# Side-chain swaps in a nanobody against CutA1

The target is CutA1, a divalent ion tolerance protein from Dictyoglomus.

Target sequence: MILTVVTINSLENAEKIANVLLDEKLCACVNIIPEAKSIYIWQGEKKVEMEVIMLIKTEKSKFSELVKRIRELHPYKLPEIIGIPINYGLPEYLEWIKSSLQ

Starting nanobody, numbered sequentially along the chain: QVQLVESGGGLVQAGGSLRLSCAASGATDDITRMTWFRQAPGKEREFVAAVELKLGTTTYLPSVKGRFTISRDNAKNTVYLQMSSLKPEDTAVYYCGGAVIVRGTGLDDADYWGQGTQVTVSS

The two are predicted to dock like this:
């Protein structure tokens, strides 16, 4: 099981991508955090921006295809797409993720 | 090399309509947002409308929302601005911009610019 973290520029775009991923059975669930303050250095300048975070739950076997699909849809040329292994979880919830992707 | 060419400007009476076109050519694969800007004499350039080319998401300046529609024709690599219910304050040079969005949310800049097309709205 992999938790995939994606940062994006708007709630509307996050919802559009989430619906595509669910319809194509590339993930079981997407949580959207509608406001996140992003602070980073870009070309020597500190940037402060308001972004949206997507928490995407899927199986390891779907991750490569998930990443490819997100890159096709994402408005950024260099999107934040980070996979975090889910080592523990409520067993019934993890089984629900697995059955949702079949 | 990216080239953006605007067309469709002209003189129109208040309440009238115009459709602007922005034809993109060259190495356009990395462009992810097309934006219309305008600049009236003695004023700073301002954002008018944008379309994100992958998801189709549109954003409008509040004063033009409901009167202007941005759209695209991917087969012709062209973006349009349909302007209706035109007002004298819409008089400006309209510029097409193309952006390679590496990261960020800003709508007020572009990596590639057209030369502009004049829109004049008479009362």
């Amino acid at each position: 099981m992999i938790l995939t973290v994606v940062t994006i520029n708007s709630l509307e775009n996050a919802e559009k991508i989430a619906n595509v991923l669910l319809d194509e059975k590339l993930c079981a669930c997407v949580n959207i955090i509608p406001e996140a303050k992003s602070i980073y250095i870009w070309q020597g300048e500190k940037k402060v921006e308001m972004e949206v975070i997507m928490l995407i739950k899927t199986e390891k076997s779907k991750f490569s295809e998930l990443v490819k699909r997100i890159r096709e849809l994402h408005p950024y040329k260099l999107p934040e797409i980070i996979g975090i292994p889910i080592n523990y979880g409520l067993p019934e919830y993890l089984e629900w993720i697995k059955s949702s992707l079949q | 090399q990216v080239q953006l060419v605007e067309s469709g400007g002209g003189l129109v009476q208040a309440g009238g309509s115009l459709r602007l076109s922005c034809a993109a050519s060259g190495a356009t694969d990395d462009i992810t947002r097309m934006t219309w800007f305008r600049q009236a004499p003695g004023k700073e350039r301002e954002f008018v409308a944008a379309v994100e080319l992958k998801l189709g998401t549109t954003t409008y300046l509040p004063s033009v929302k409901g009167r202007f529609t941005i759209s695209r024709d991917n087969a012709k690599n062209t973006v349009y601005l349909q302007m209706s219910s035109l007002k004298p304050e819409d008089t400006a040079v309209y510029y097409c911009g193309g952006a390679v969005i590496v990261r960020g949310t800003g709508l007020d800049d572009a990596d590639y610019w057209g030369q502009g097309t004049q829109v004049t709205v008479s009362s």

Every structure and effect described here comes from a model's prediction of the interface, not from measurement.

## 1. T58A

Swapping T58A in the binder's CDR2 leaves predicted affinity about the same. Neither threonine nor alanine keeps a contact with the target, which probably explains the indifference. The starting sequence remains the working design.

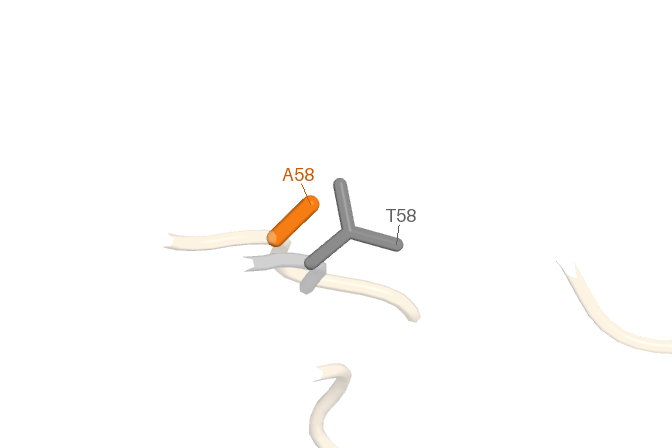
T58A, with the old side chain gray and the new one orange; target residues, blue in the close-ups, are too distant to appear here. In every panel, a dashed line is a polar contact in that particular model; the text counts only contacts that most of the models share.

## 2. G104E

With G104E in CDR3, predicted affinity is essentially unchanged. Glycine only grazes the target, while glutamate brings a negative charge near target E49. Binder R103 trades packing on target Y76 for W42, and binder E52 and T105 each lose a hydrogen bond. The contacts do not explain why this costs so little. The swap is not kept.

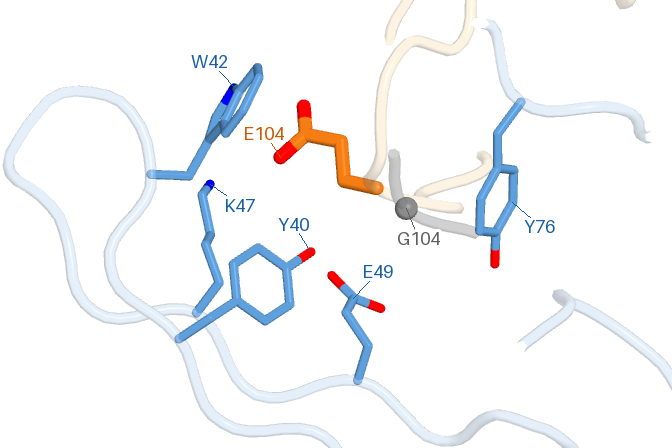
G104E beside target Y40, W42, E49 and Y76.

## 3. G106N

Predicted affinity increases with G106N in CDR3. Neither residue holds a contact with the target, but binder T32 and V102 now pack against target K77. The benefit may be indirect, since replacing a flexible glycine can restrict a loop's shape. This variant becomes the working design.

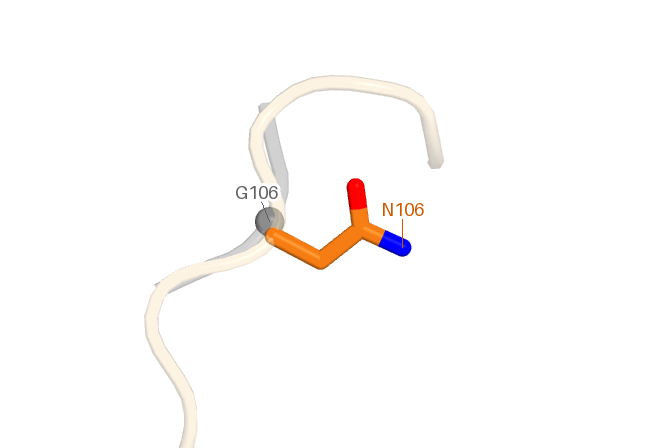
G106N, with no target residue near enough to draw.

## 4. T57V

The CDR2 swap T57V makes the nanobody less likely to bind, by the model. Threonine rests against target E12 and N13 and hydrogen-bonds to N13 and K16. Valine, similar in size, packs against all three but has no hydroxyl. The missing hydrogen bonds are the likely cost, and T57 stays.

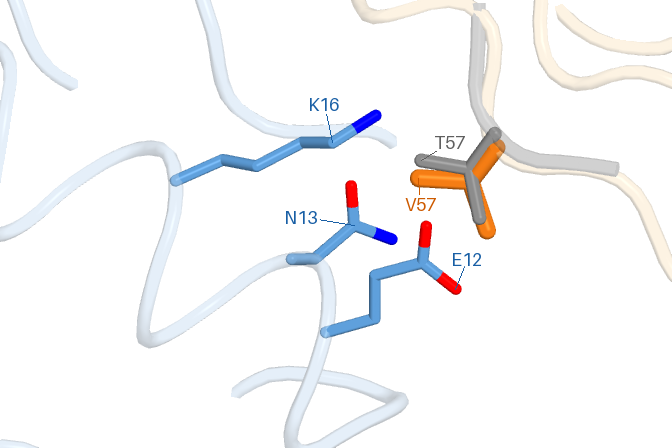
T57V beside target E12, N13 and K16.

## 5. R103P

R103P in CDR3 sharply decreases predicted affinity. Arginine lies against target Y40 and Y76 and forms a salt bridge with E51. The model cannot place the proline variant reliably, so its contacts are unknown. Losing the charge and long side chain probably hurts, and proline may also distort the loop. R103 is retained.

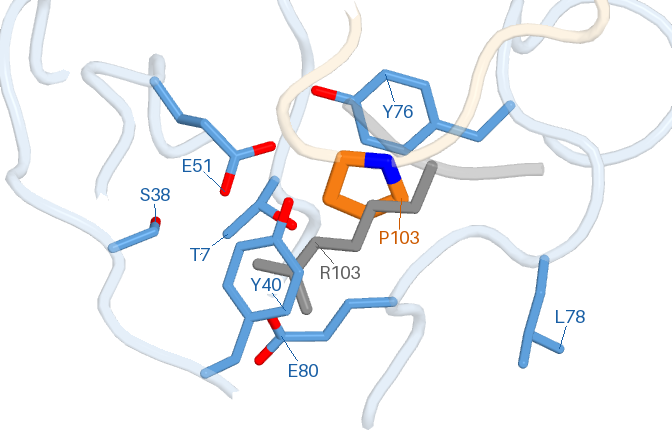
R103P among target residues including Y40, E51 and Y76.

## 6. D30S

By the model, the CDR1 variant D30S is about as likely to bind as the working design. Aspartate forms a salt bridge with target K77, whereas serine only brushes it. That bridge seems dispensable, at least when a small polar residue takes over. The working design keeps D30.

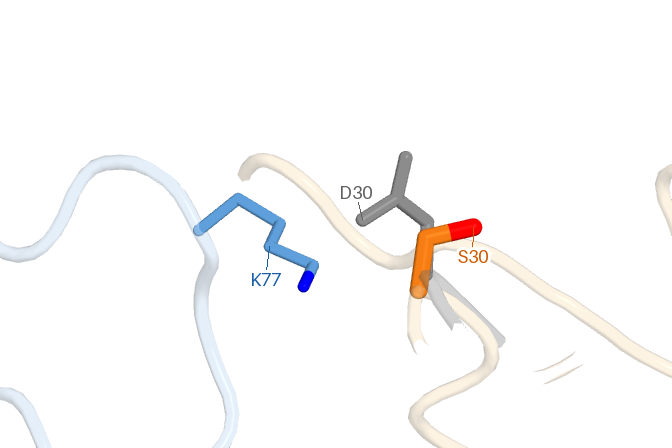
D30S next to target K77.

## 7. I101F

Predicted affinity decreases with I101F in CDR3. The backbone hydrogen bond to target K77 survives, but the side chain packs on target P75 instead of Y76. Binder T32 and V102 also lose their packing on K77, suggesting that the bulky ring shifts the surrounding fit. The swap is dropped.

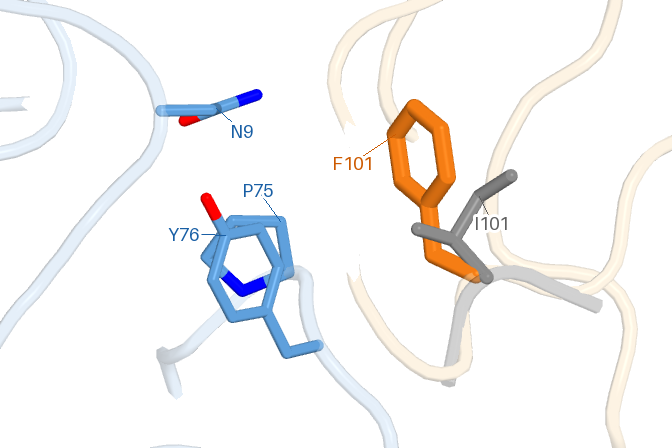
I101F near target N9, P75 and Y76.

## 8. E52F

With E52F in CDR2, the model finds binding far less likely. Glutamate hydrogen-bonds to target N9 and N13, and the variant has no dependable predicted pose. A large nonpolar ring cannot replace those bonds and probably suits the two amides poorly. E52 stays.

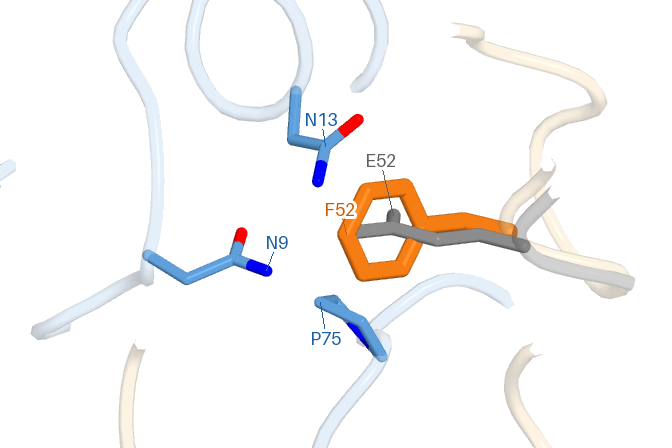
E52F near target N9, N13 and P75.

## 9. I101V

I101V in CDR3 increases predicted affinity. Valine preserves both the packing on target Y76 and the backbone hydrogen bond to K77. Elsewhere, binder K54 gains packing on target L73, while binder V102 loses it on K77. Together with the phenylalanine result, this suggests that a compact side chain fits best. V101 joins N106 in the working design.

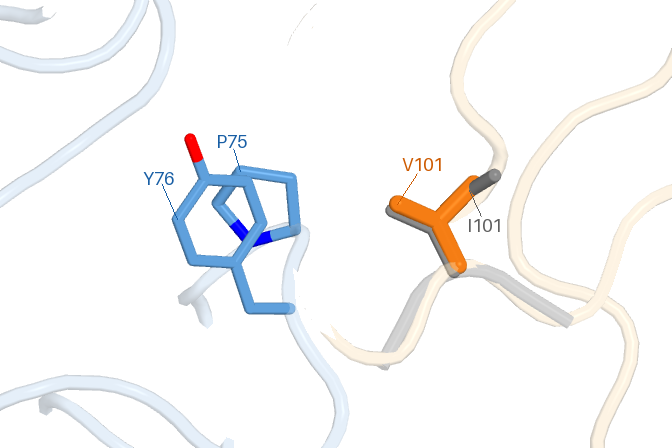
I101V beside target P75 and Y76.

## 10. K54N, L55I and G56N

Together, the CDR2 swaps K54N, L55I and G56N make binding more likely, by the model. Binder N54 keeps lysine's packing on target L73 and its hydrogen bond to the H74 backbone, but loses the bond to the R71 backbone. Binder I55 still lies against target N13, K16 and I17, giving up L73 and a backbone hydrogen bond to K16. Binder position 56 only skims K16, before and after.

These contacts do not explain the gain, and no single swap can be credited. All three enter the working design.

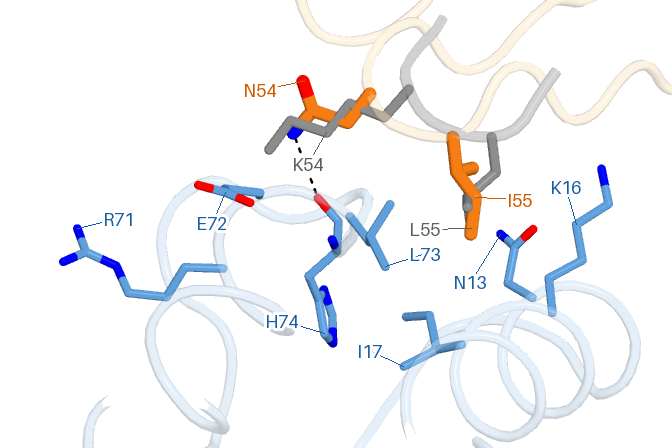
K54N and L55I with target residues including N13, K16, I17, L73 and H74.

## 11. G104R

A large decrease in predicted affinity follows G104R in CDR3. Arginine makes only glancing contact with target Y40 and Y76 and forms no salt bridge with nearby E49. Binder T105 loses its backbone hydrogen bond to E49, but that also happens with the tolerated G104E, so the cause remains unclear. Glycine stays.

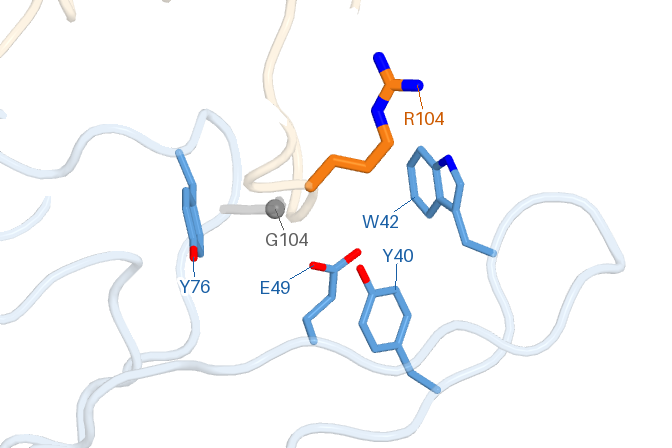
G104R beside target Y40, W42, E49 and Y76.

## 12. T57I

The CDR2 variant T57I is far less likely to bind, by the model, which finds no reliable placement for it. Like valine, isoleucine lacks the hydroxyl for bonding to target N13 and K16, and its extra bulk may compound that loss. The working design keeps threonine.

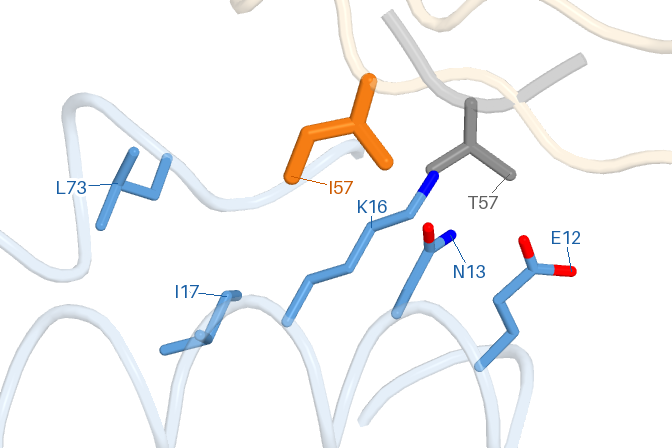
T57I among target residues including E12, N13 and K16.

## 13. D30R

Predicted affinity decreases steeply with D30R in CDR1. No trustworthy pose emerges, but the swap replaces the salt-bridge partner of target K77 with a long, positively charged side chain. Since serine is tolerated, repulsion or bulk is a likelier cause than the missing bridge. The swap is discarded.

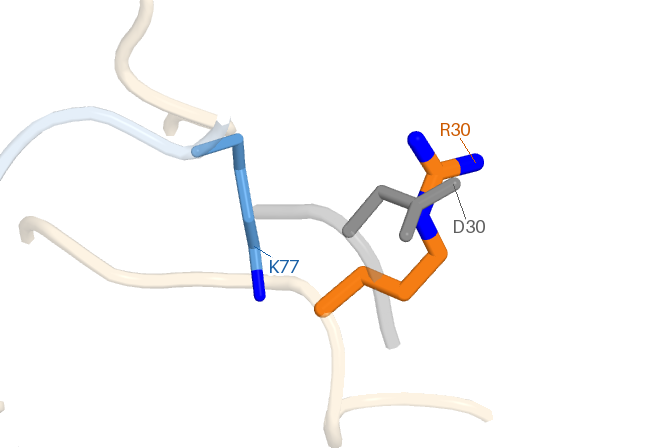
D30R next to target K77.

## 14. T105N

T105N in CDR3 decreases predicted affinity. Threonine packs against target N9 and hydrogen-bonds to E49 through both backbone and side chain. Asparagine keeps the packing and adds a bond to N9, but lets go of E49. Binder V102 also loses its backbone bonds to target K77 and L78, suggesting that the disturbance spreads along the loop. T105 is retained.

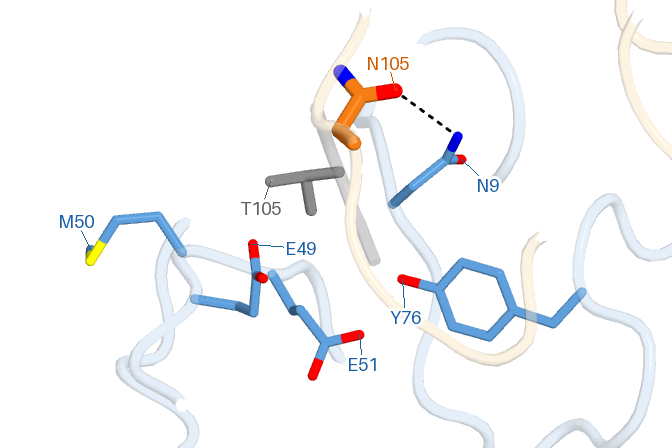
T105N near target residues including N9, E49 and E51.

## 15. D30F

The model rates the CDR1 variant D30F much less likely to bind. Phenylalanine packs against target K77 in place of the salt bridge. Although binder R103 gains packing on target E51, binder T32, E52 and I55 lose interactions with target K77, N9 and N13, respectively. Both large replacements at position 30 fare badly, which points toward size as the problem. D30 stays.

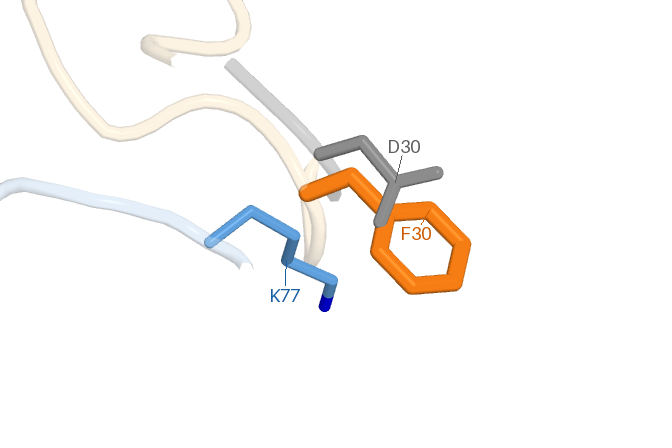
D30F next to target K77.

## 16. R103H

With R103H in CDR3, predicted affinity decreases greatly. Histidine still rests against target Y40 and Y76, but this shorter, mostly neutral residue makes no salt bridge to E51. Packing on the tyrosines alone appears insufficient, and arginine remains.

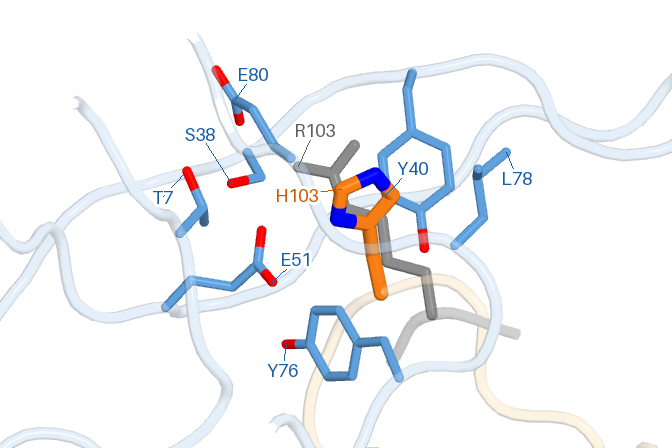
R103H among target residues including Y40, E51 and Y76.

## 17. E52D, N54K and V101I

Combining E52D and N54K in CDR2 with V101I in CDR3 sharply decreases predicted affinity. The shorter binder D52 keeps its hydrogen bond to target N13 and packs on P75, but loses the bond to N9. Binder K54 bonds to the backbone of target R71, H74 and Y76. Binder I101 restores packing on Y76, which valine no longer makes in the working design, while binder I55 loses its packing on N13.

Added contacts thus need not improve a prediction. The lost N9 bond is a plausible cause, but the other two swaps reverse changes from improved variants, so the blame cannot be separated. None is kept.

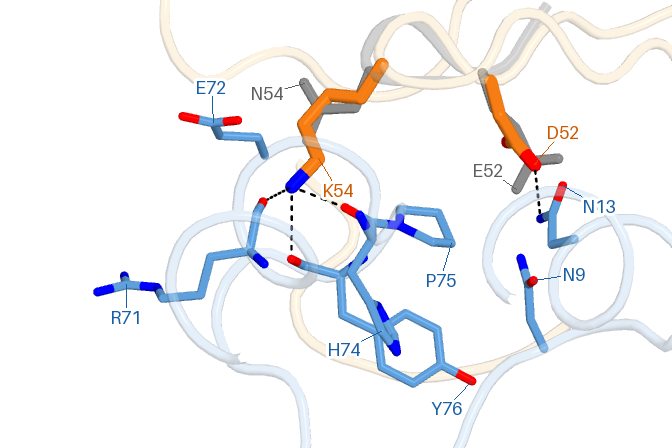
E52D and N54K with target residues including N9, N13, R71, H74, P75 and Y76.

## What this target wants from a binder

The best design carries K54N, L55I, G56N, I101V and G106N. Its predicted affinity is far higher than that of the start, though the modelled interface is only moderately confident.

Final sequence: QVQLVESGGGLVQAGGSLRLSCAASGATDDITRMTWFRQAPGKEREFVAAVELNINTTTYLPSVKGRFTISRDNAKNTVYLQMSSLKPEDTAVYYCGGAVVVRGTNLDDADYWGQGTQVTVSS

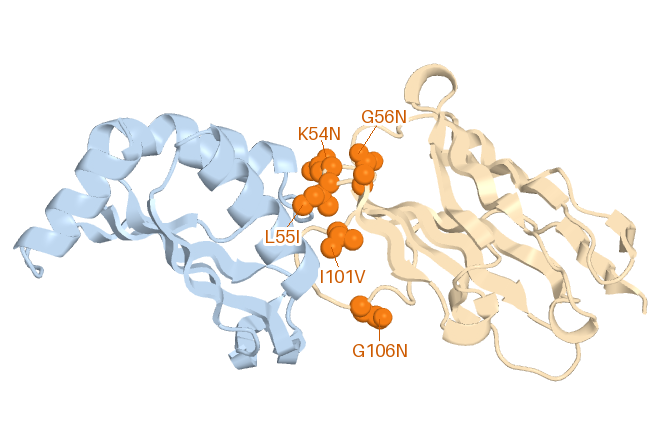
The final complex, with the target pale blue, the binder pale orange and side chains that differ from the start as orange spheres.

In the binder's CDR3, the predictions favor arginine at 103, lying against target Y40 and Y76 while reaching E51. They favor compact valine at 101 and threonine at 105, whose hydroxyl bonds to target E49. Binder V102, never varied, packs on target W42 and pairs with the backbone of K77 and L78. Asparagine at binder position 106 appears to help indirectly.

In CDR2, the predictions favor polar partners for target N9, N13 and K16, supplied by glutamate at 52 and threonine at 57. Binder N54, I55 and N56 are favored as a set, with the first two covering the target patch around I17 and L73.

The binder changes they disfavor are large residues at 30, nonpolar replacements at 52 or 57, phenylalanine at 101, loss of arginine at 103, arginine at 104 and asparagine at 105.